# Designing an antibody Fv against bacterial DNA polymerase subunit beta

Target sequence: MSRTFRDLSEEEIKKYREALVKREKERKKAVERRFHKAWDLVRKMSKILHEKYHAKEVIVFGSMIDLSCFNEWSDIDIAIVGIPDDLYFKAVAEILSMSEDFDIDIVDVESCSESLKKVIMEKGIRI

Starting Fv, numbered sequentially along each chain: VH: QVQLVQSGAEVKKPGSSVKVSCKASGGSFYFRSVSWVRQAPGQGLEWMGGITLFFDTTNYAQKFQGRVTITADESSAYMELSSLRSEDTAVYYCATSRNLRITTKFEYWGQGTLVTVSS VL: DIQMTQSPSTLSASVGDRVTITCRASQNGILDVAWYQQKPGKAPNLLIYKASNLHTGVPSRFSGSGSGTEFTLTISSLQPDDLATYYCQQSNNGNTFGQGTKVEVK

Predicted starting complex, target first:
């Protein structure tokens, strides 16, 4: 037997540790690229919502605010204020069509729960 | 894990300005907010202001509005305090968060920079 | 400005004791409170955020609770290494720290 359990354990532990560090670095970089992509997309959405659909405010909230909470499965969470009622569903349909890579959660601030409204208004970022 | 290394201690005369630097290693400031917090000898912590580089926005505590300027790039943040008085003698910390809001928790702190203002 | 008032200012306890530090906000509706530990001559370290979430690497003997106006930091079994000054911070409107609580180990 060319390998002893002790020798393989020490070398295997070092190799395993090095592999874990490498995988975590790659995962963090991928998450950061996804975060950047999400924000690029949301800026495009915000422009459409303000200019075409007359939104008074577009507010990003949830995990997009805090990179430590953002991961490979994170949604785009946006809240909207002031789109005319007759344009709202058209606006939502257009925004939802803009991405295949993200689930998009769209909230009408004027009709959501008071607890959610408080979080959006206090913790969100207006764009 | 980001690490923050600040510039060295400074001794200043009243009426002058000081600029303290904070360098990030093991990460960047691009997706982070950066704040400056000071602590006078024997006193508590006092938030001065902060910046979010991604939005190029700053927010200053009202007490320091007009005397403090905070700037940053991806690797470094700076705090300049002008019209110094003896009451500005303190340890100045930079602190950062992965939250894009300036009003947030402070996850990582620099080692502090002592600024002494004396005639 | 939202003021954060800590109590007590100084606390002396024995190893193994349960220690509780209270922070009271001057306004209702506070959601984001963080707690920091600062050892002499060192920068603060984050312990707790959003009132009750333990920061990565912080020992499980630390916990936080509260909402609205009253928030607590609890050390379930005080250790010698816990000699420090503790600060609360609200981040709902601006960033405001409490005045600190110095914990001494008997």
């Amino acid at each position: 037997m060319s390998r002893t359990f002790r020798d393989l354990s020490e070398e295997e532990i070092k190799k395993y540790r090095e592999a874990l560090v490498k995988r975590e670095k790659e995962r963090k970089k991928a998450v950061e690229r996804r975060f950047h992509k999400a924000w690029d997309l949301v800026r495009k959405m915000s422009k459409i919502l303000h200019e075409k659909y007359h939104a008074k405010e577009v507010i990003v909230f949830g995990s997009m605010i805090d990179l430590s909470c953002f991961n490979e499965w994170s949604d785009i969470d946006i809240a909207i204020v002031g789109i005319p009622d007759d344009l709202y569903f058209k606006a939502v349909a257009e925004i939802l069509s803009m991405s295949e890579d993200f689930d998009i959660d769209i909230v009408d601030v004027e009709s959501c729960s008071e607890s959610l409204k408080k979080v959006i208004m206090e913790k969100g970022i207006r764009i | 894990q980001v690490q923050l290394v600040q510039s060295g201690a400074e001794v200043k005369k009243p009426g002058s300005s000081v600029k303290v630097s904070c360098k990030a290693s093991g990460g960047s400031f691009y997706f982070r907010s950066v704040s400056w917090v000071r602590q006078a000898p024997g006193q508590g912590l006092e938030w001065m202001g902060g910046i979010t580089l991604f939005f190029d926005t700053t927010n200053y505590a009202q007490k320091f509005q007009g005397r403090v300027t905070i700037t940053a790039d991806e690797s470094s943040a700076y705090m300049e305090l002008s019209s110094l008085r003896s009451e500005d003698t303190a340890v100045y910390y930079c602190a950062t968060s992965r939250n894009l809001r300036i009003t947030t928790k402070f996850e990582y702190w620099g080692q502090g920079t002592l600024v002494t203002v004396s005639s | 400005d939202i003021q954060m008032t800590q109590s007590p200012s100084t606390l002396s306890a024995s190893v193994g004791d349960r220690v509780t530090i209270t922070c009271r906000a001057s306004q209702n509706g506070i959601l984001d409170v963080a707690w920091y530990q600062q050892k002499p001559g060192k920068a603060p370290n984050l312990l707790i955020y959003k009132a009750s979430n333990l920061h990565t690497g912080v020992p499980s003997r630390f916990s936080g609770s509260g909402s609205g106006t009253e928030f607590t930091l609890t050390i379930s079994s005080l250790q010698p290494d816990d000699l420090a000054t503790y600060y609360c911070q609200q981040s709902n409107n601006g960033n405001t720290f409490g005045q600190g609580t110095k914990v001494e180990v008997k």

Nothing here was tested in a laboratory; all structures and effects on binding are a model's predictions.

## VH Y30S

Can serine replace VH Tyr30, which rests against target His36 from CDR-H1?

The variant is predicted to bind worse than the starting design, which remains the incumbent. No reliable pose emerges, but serine is probably too short to cover the histidine ring.

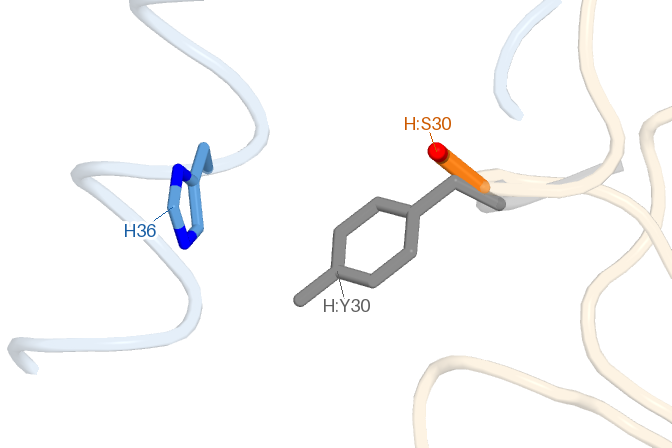
VH Y30S beside target His36, with the old side chain gray, the new one orange and the target's residues blue. In every panel, a dashed line is a polar contact in that particular model; the description keeps to bonds found in a majority of the models.

## VH L100I

VH Leu100, in CDR-H3, packs against target Phe35 and Trp39 and shares a backbone hydrogen bond with Ile65. What does its isomer do?

Isoleucine is predicted to be very harmful, and the complex cannot be modelled with confidence. Branching closer to the backbone may spoil the fit against the aromatic rings.

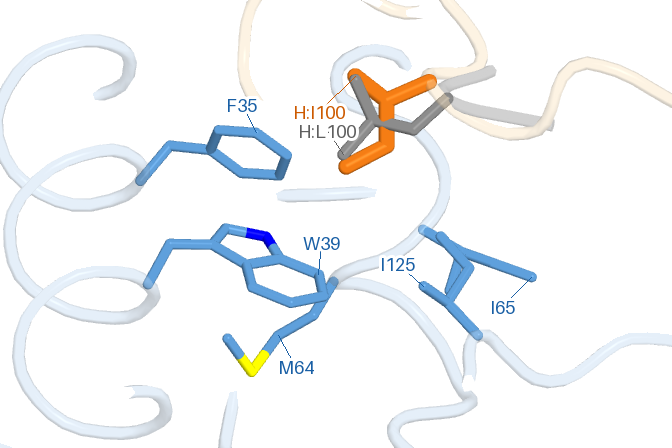
VH L100I among target Phe35, Trp39, Met64, Ile65 and Ile125.

## VL G29A

What follows from adding a methyl group to VL Gly29, a CDR-L1 residue that only grazes target Lys118?

This variant is far inferior by the score and has no dependable pose. So faint a contact does not explain the loss; perhaps the loop needs glycine's backbone freedom.

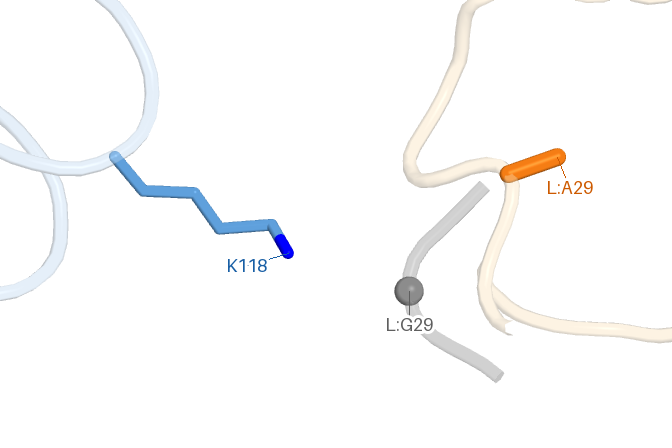
VL G29A, overlaid on the incumbent's pose, near target Lys118.

## VH Y30N and F55L

VH Tyr30 covers target His36, while VH Phe55, in CDR-H2, lies against target Trp39 and Ile125. How do asparagine and leucine fare in their places?

The pair is predicted to bind much worse, with no trustworthy pose. Losing two rings may remove too much packing surface, though neither mutation can be blamed individually.

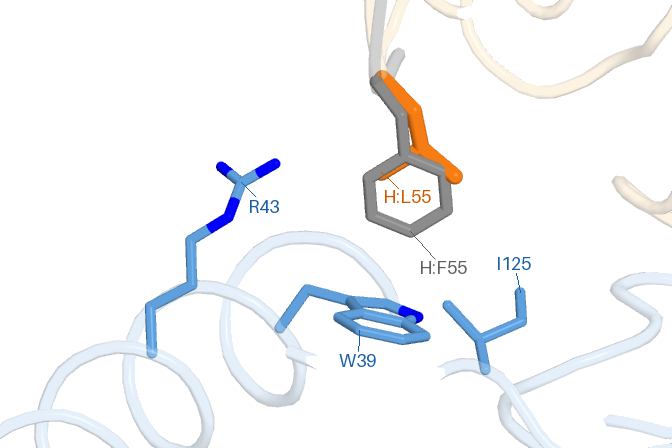
VH F55L, overlaid on the incumbent's pose, with target Trp39, Arg43 and Ile125.

## VH F55W

Does tryptophan suit the place where VH Phe55 meets target Trp39 and Ile125?

The mutation is predicted to be strongly harmful. The pose is uncertain, so crowding by the larger ring is only a plausible explanation.

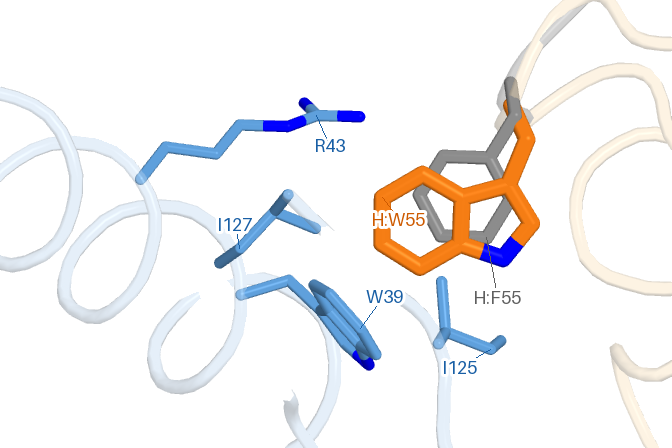
VH F55W, overlaid on the incumbent's pose, with target Trp39, Arg43, Ile125 and Ile127.

## VH K105Y

VH Lys105, in CDR-H3, forms a salt bridge with target Asp66. What happens with tyrosine there?

The variant is predicted to bind better and becomes the incumbent. VH Tyr105 hydrogen-bonds to both target Asp66 and Ser68. Elsewhere, VL Lys50 takes up a salt bridge with Asp66, and VH Phe54 gains a hydrogen bond to target Arg43 involving the backbone. The gain may come from engaging two polar groups while the aspartate still has a charged partner.

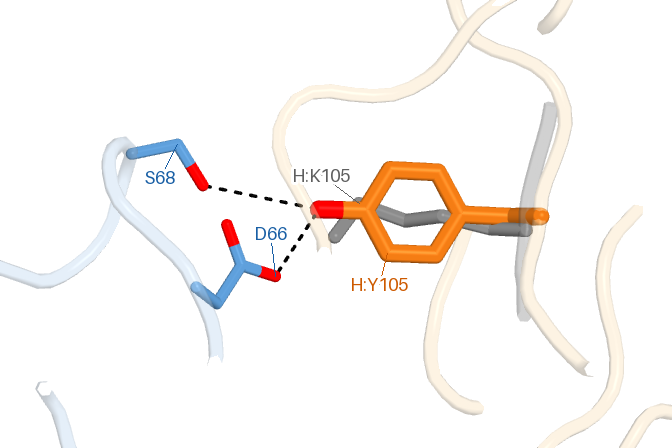
VH K105Y with target Asp66 and Ser68.

## VH N99K and VL D32Y

VH Asn99 touches and hydrogen-bonds to target Asp66, and VL Asp32 forms a salt bridge with target Lys123. Can lysine and tyrosine, respectively, take over?

By the score, the result is far inferior, and no convincing pose is found. Tyrosine cannot preserve the charge pair, and lysine may be too long for asparagine's place; either could be responsible.

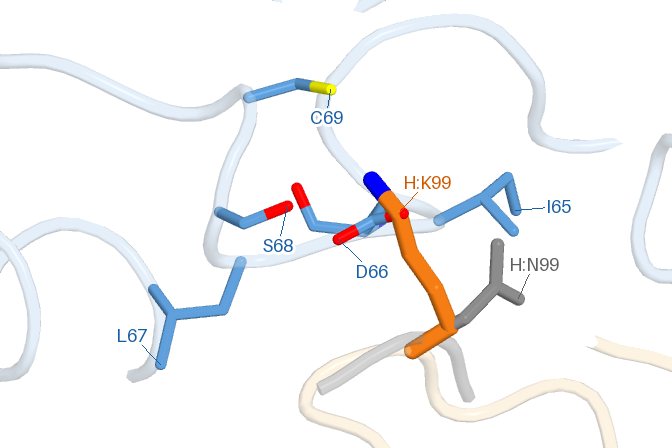
VH N99K, overlaid on the incumbent's pose, beside target Ile65, Asp66, Leu67, Ser68 and Cys69.

## VH R98S

VH Arg98, in CDR-H3, leans on target Leu67 and Ser68 and makes a backbone hydrogen bond with Leu67. How does serine compare?

It is predicted to bind much better, so R98S joins K105Y in the incumbent. VH Ser98 keeps the backbone bond and the packing on target Ser68, and adds hydrogen bonds to Asp66 and Ser68. A short side chain seems to put its hydroxyl just where these partners lie, outweighing the loss of VL Lys50's salt bridge.

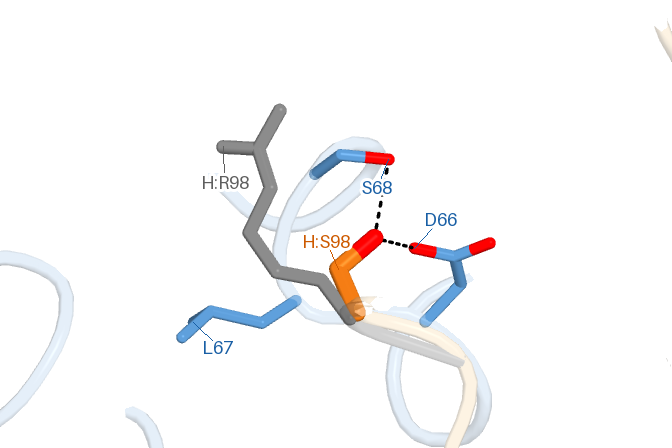
VH R98S with target Asp66, Leu67 and Ser68.

## VH S98G and VL S91K

VH Ser98 hydrogen-bonds to target Asp66, Leu67 and Ser68, while VL Ser91, in CDR-L3, has a backbone-mediated hydrogen bond to target Lys123. What do glycine and lysine bring?

Together they are predicted to be very harmful. VH Gly98 retains only the backbone bond to target Leu67, and VL Lys91 puts a positive charge near target Lys123. Lost hydrogen bonds and repulsion could both contribute, despite new contacts from VH Glu107 and VL Leu31.

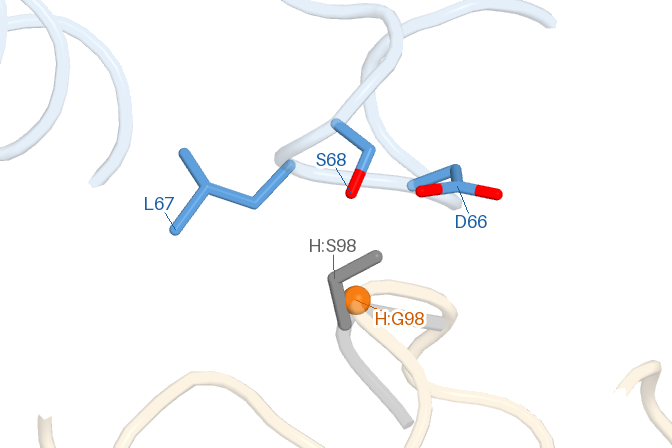
VH S98G with target Asp66, Leu67 and Ser68.

## VH Y30D and R101N

VH Tyr30 contacts target His36. VH Arg101 lies along target Ile65, Lys123 and Ile125 and hydrogen-bonds to the Glu122 backbone, with its charge near that of Lys123. What if they become aspartate and asparagine?

The variant is predicted to bind worse. VH Asp30 finds no stable partner, and VH Asn101 only hydrogen-bonds to the backbone of target Lys123. Lost packing at either or both positions probably costs more than is gained by removing the like charge and restoring VL Lys50's salt bridge.

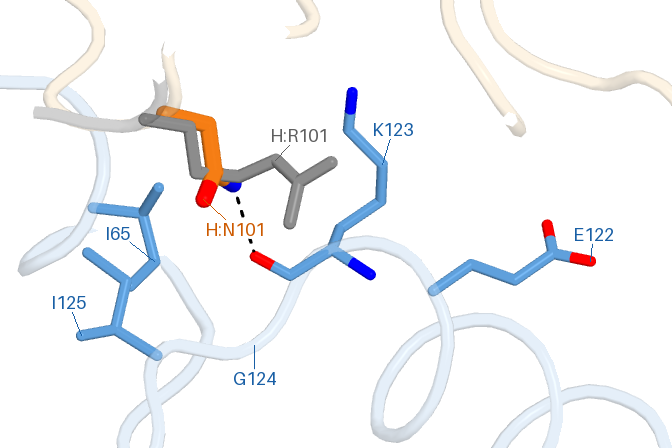
VH R101N with target Ile65, Glu122, Lys123, Gly124 and Ile125.

## VH S98K

Could lysine stand in for VH Ser98, which hydrogen-bonds to target Asp66, Leu67 and Ser68?

This single mutation is far inferior by the score. VH Lys98 behaves like the original arginine, keeping the backbone bond and packing on target Leu67 and Ser68, but losing serine's other hydrogen bonds. It forms no salt bridge with Asp66, which suggests that placement matters more here than opposite charge.

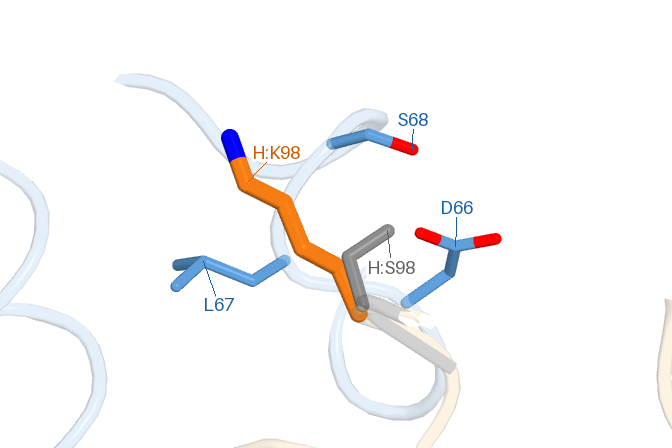
VH S98K with target Asp66, Leu67 and Ser68.

## VH F55L and N99S

VH Phe55 sits against target Trp39 and Ile125, and VH Asn99 hydrogen-bonds to target Asp66. What is the effect of leucine and serine, respectively?

The pair is predicted to be harmless but no improvement, so the incumbent stands. VH Leu55 keeps both packing partners, while VH Ser99 touches target Asp66 without the hydrogen bond. VH Arg101 gains a bond to the backbone of target Lys123 and sheds their like-charge contact, which may compensate. Leucine's acceptance here casts suspicion on Y30N in the earlier pair, although the background differs.

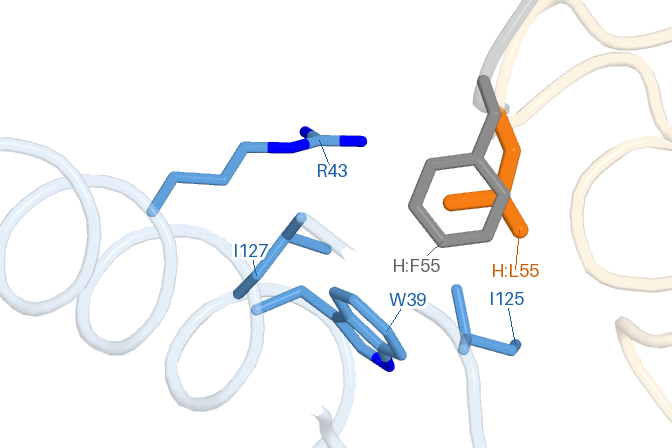
VH F55L with target Trp39, Arg43, Ile125 and Ile127.

## VH F31G and S98P

VH Phe31 packs against target Phe35 and His36, and VH Ser98 hydrogen-bonds to target Asp66, Leu67 and Ser68. How does the design respond to glycine at 31 and proline at 98?

It is predicted to bind far worse. VH Gly31 scarcely reaches target His36, and VH Tyr30 loses that contact. VH Pro98 still touches and backbone-bonds to target Leu67 but lacks serine's hydroxyl, and VL Asn92 loses a hydrogen bond to target Glu122. The damage is probably spread over several sites.

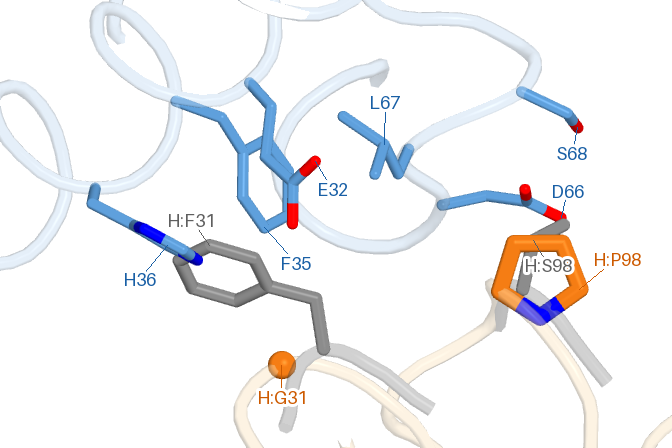
VH F31G and S98P with target Glu32, Phe35, His36, Asp66, Leu67 and Ser68.

## VL A51N and S91D

VL Ala51, in CDR-L2, has no lasting target contact, while VL Ser91 has its backbone-mediated bond to target Lys123. What do asparagine and aspartate change?

The pair is predicted to be helpful, and both mutations enter the incumbent. VL Asp91 forms a salt bridge with target Lys123, alongside VL Asp32, while VL Asn51 makes no steady contact. VL Lys50 regains its bridge to target Asp66, and VH Asn99 now touches target Ile65. The added charge pairing is a likely reason, though neither mutation is tested alone.

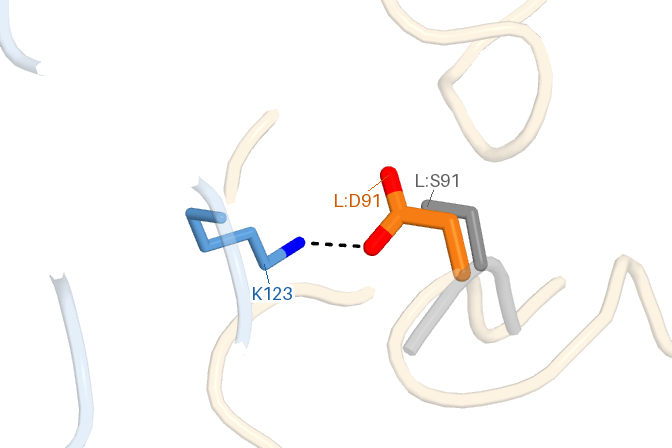
VL S91D with target Lys123.

## What this target wants from a binder

The best design carries VH R98S and K105Y with VL A51N and S91D. It is predicted to bind far better than the start, with a confidently modelled interface.

Final sequence: VH: QVQLVQSGAEVKKPGSSVKVSCKASGGSFYFRSVSWVRQAPGQGLEWMGGITLFFDTTNYAQKFQGRVTITADESSAYMELSSLRSEDTAVYYCATSSNLRITTYFEYWGQGTLVTVSS VL: DIQMTQSPSTLSASVGDRVTITCRASQNGILDVAWYQQKPGKAPNLLIYKNSNLHTGVPSRFSGSGSGTEFTLTISSLQPDDLATYYCQQDNNGNTFGQGTKVEVK

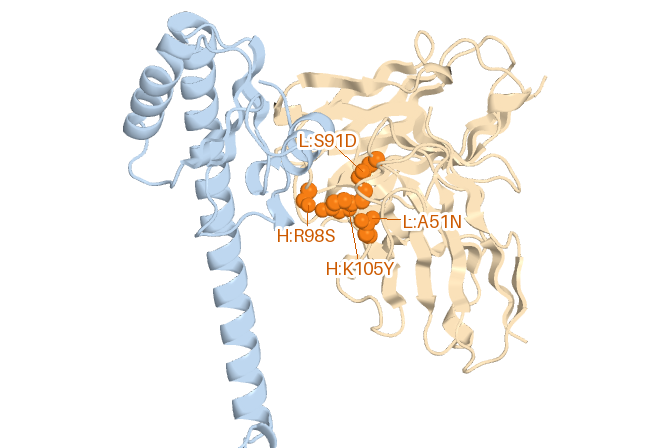
The final complex, with the target pale blue, the binder pale orange and the side chains that differ from the start as orange spheres.

On the helical surface around target Phe35, His36 and Trp39, the predictions favor hydrophobic packing: rings at VH 30, 31 and 54, leucine at VH 100, and phenylalanine or possibly leucine at VH 55.

Around target Asp66 and Ser68, they favor well-placed hydroxyls from VH Ser98 and Tyr105, supported by VH Asn99 and VL Lys50. Backbone bonds from VH 98 and 100 to target Leu67 and Ile65 hold CDR-H3 alongside. At target Lys123, they favor acidic partners at VL 32 and 91, with VH Arg101 packing nearby despite its charge.

The predictions argue against small polar residues at VH 30, tryptophan at VH 55, long basic side chains at VH 98, isoleucine at VH 100 and alanine at VL 29. Lysine at VL 91 and glycine at VH 31 are also suspect, though each appears only with a second mutation.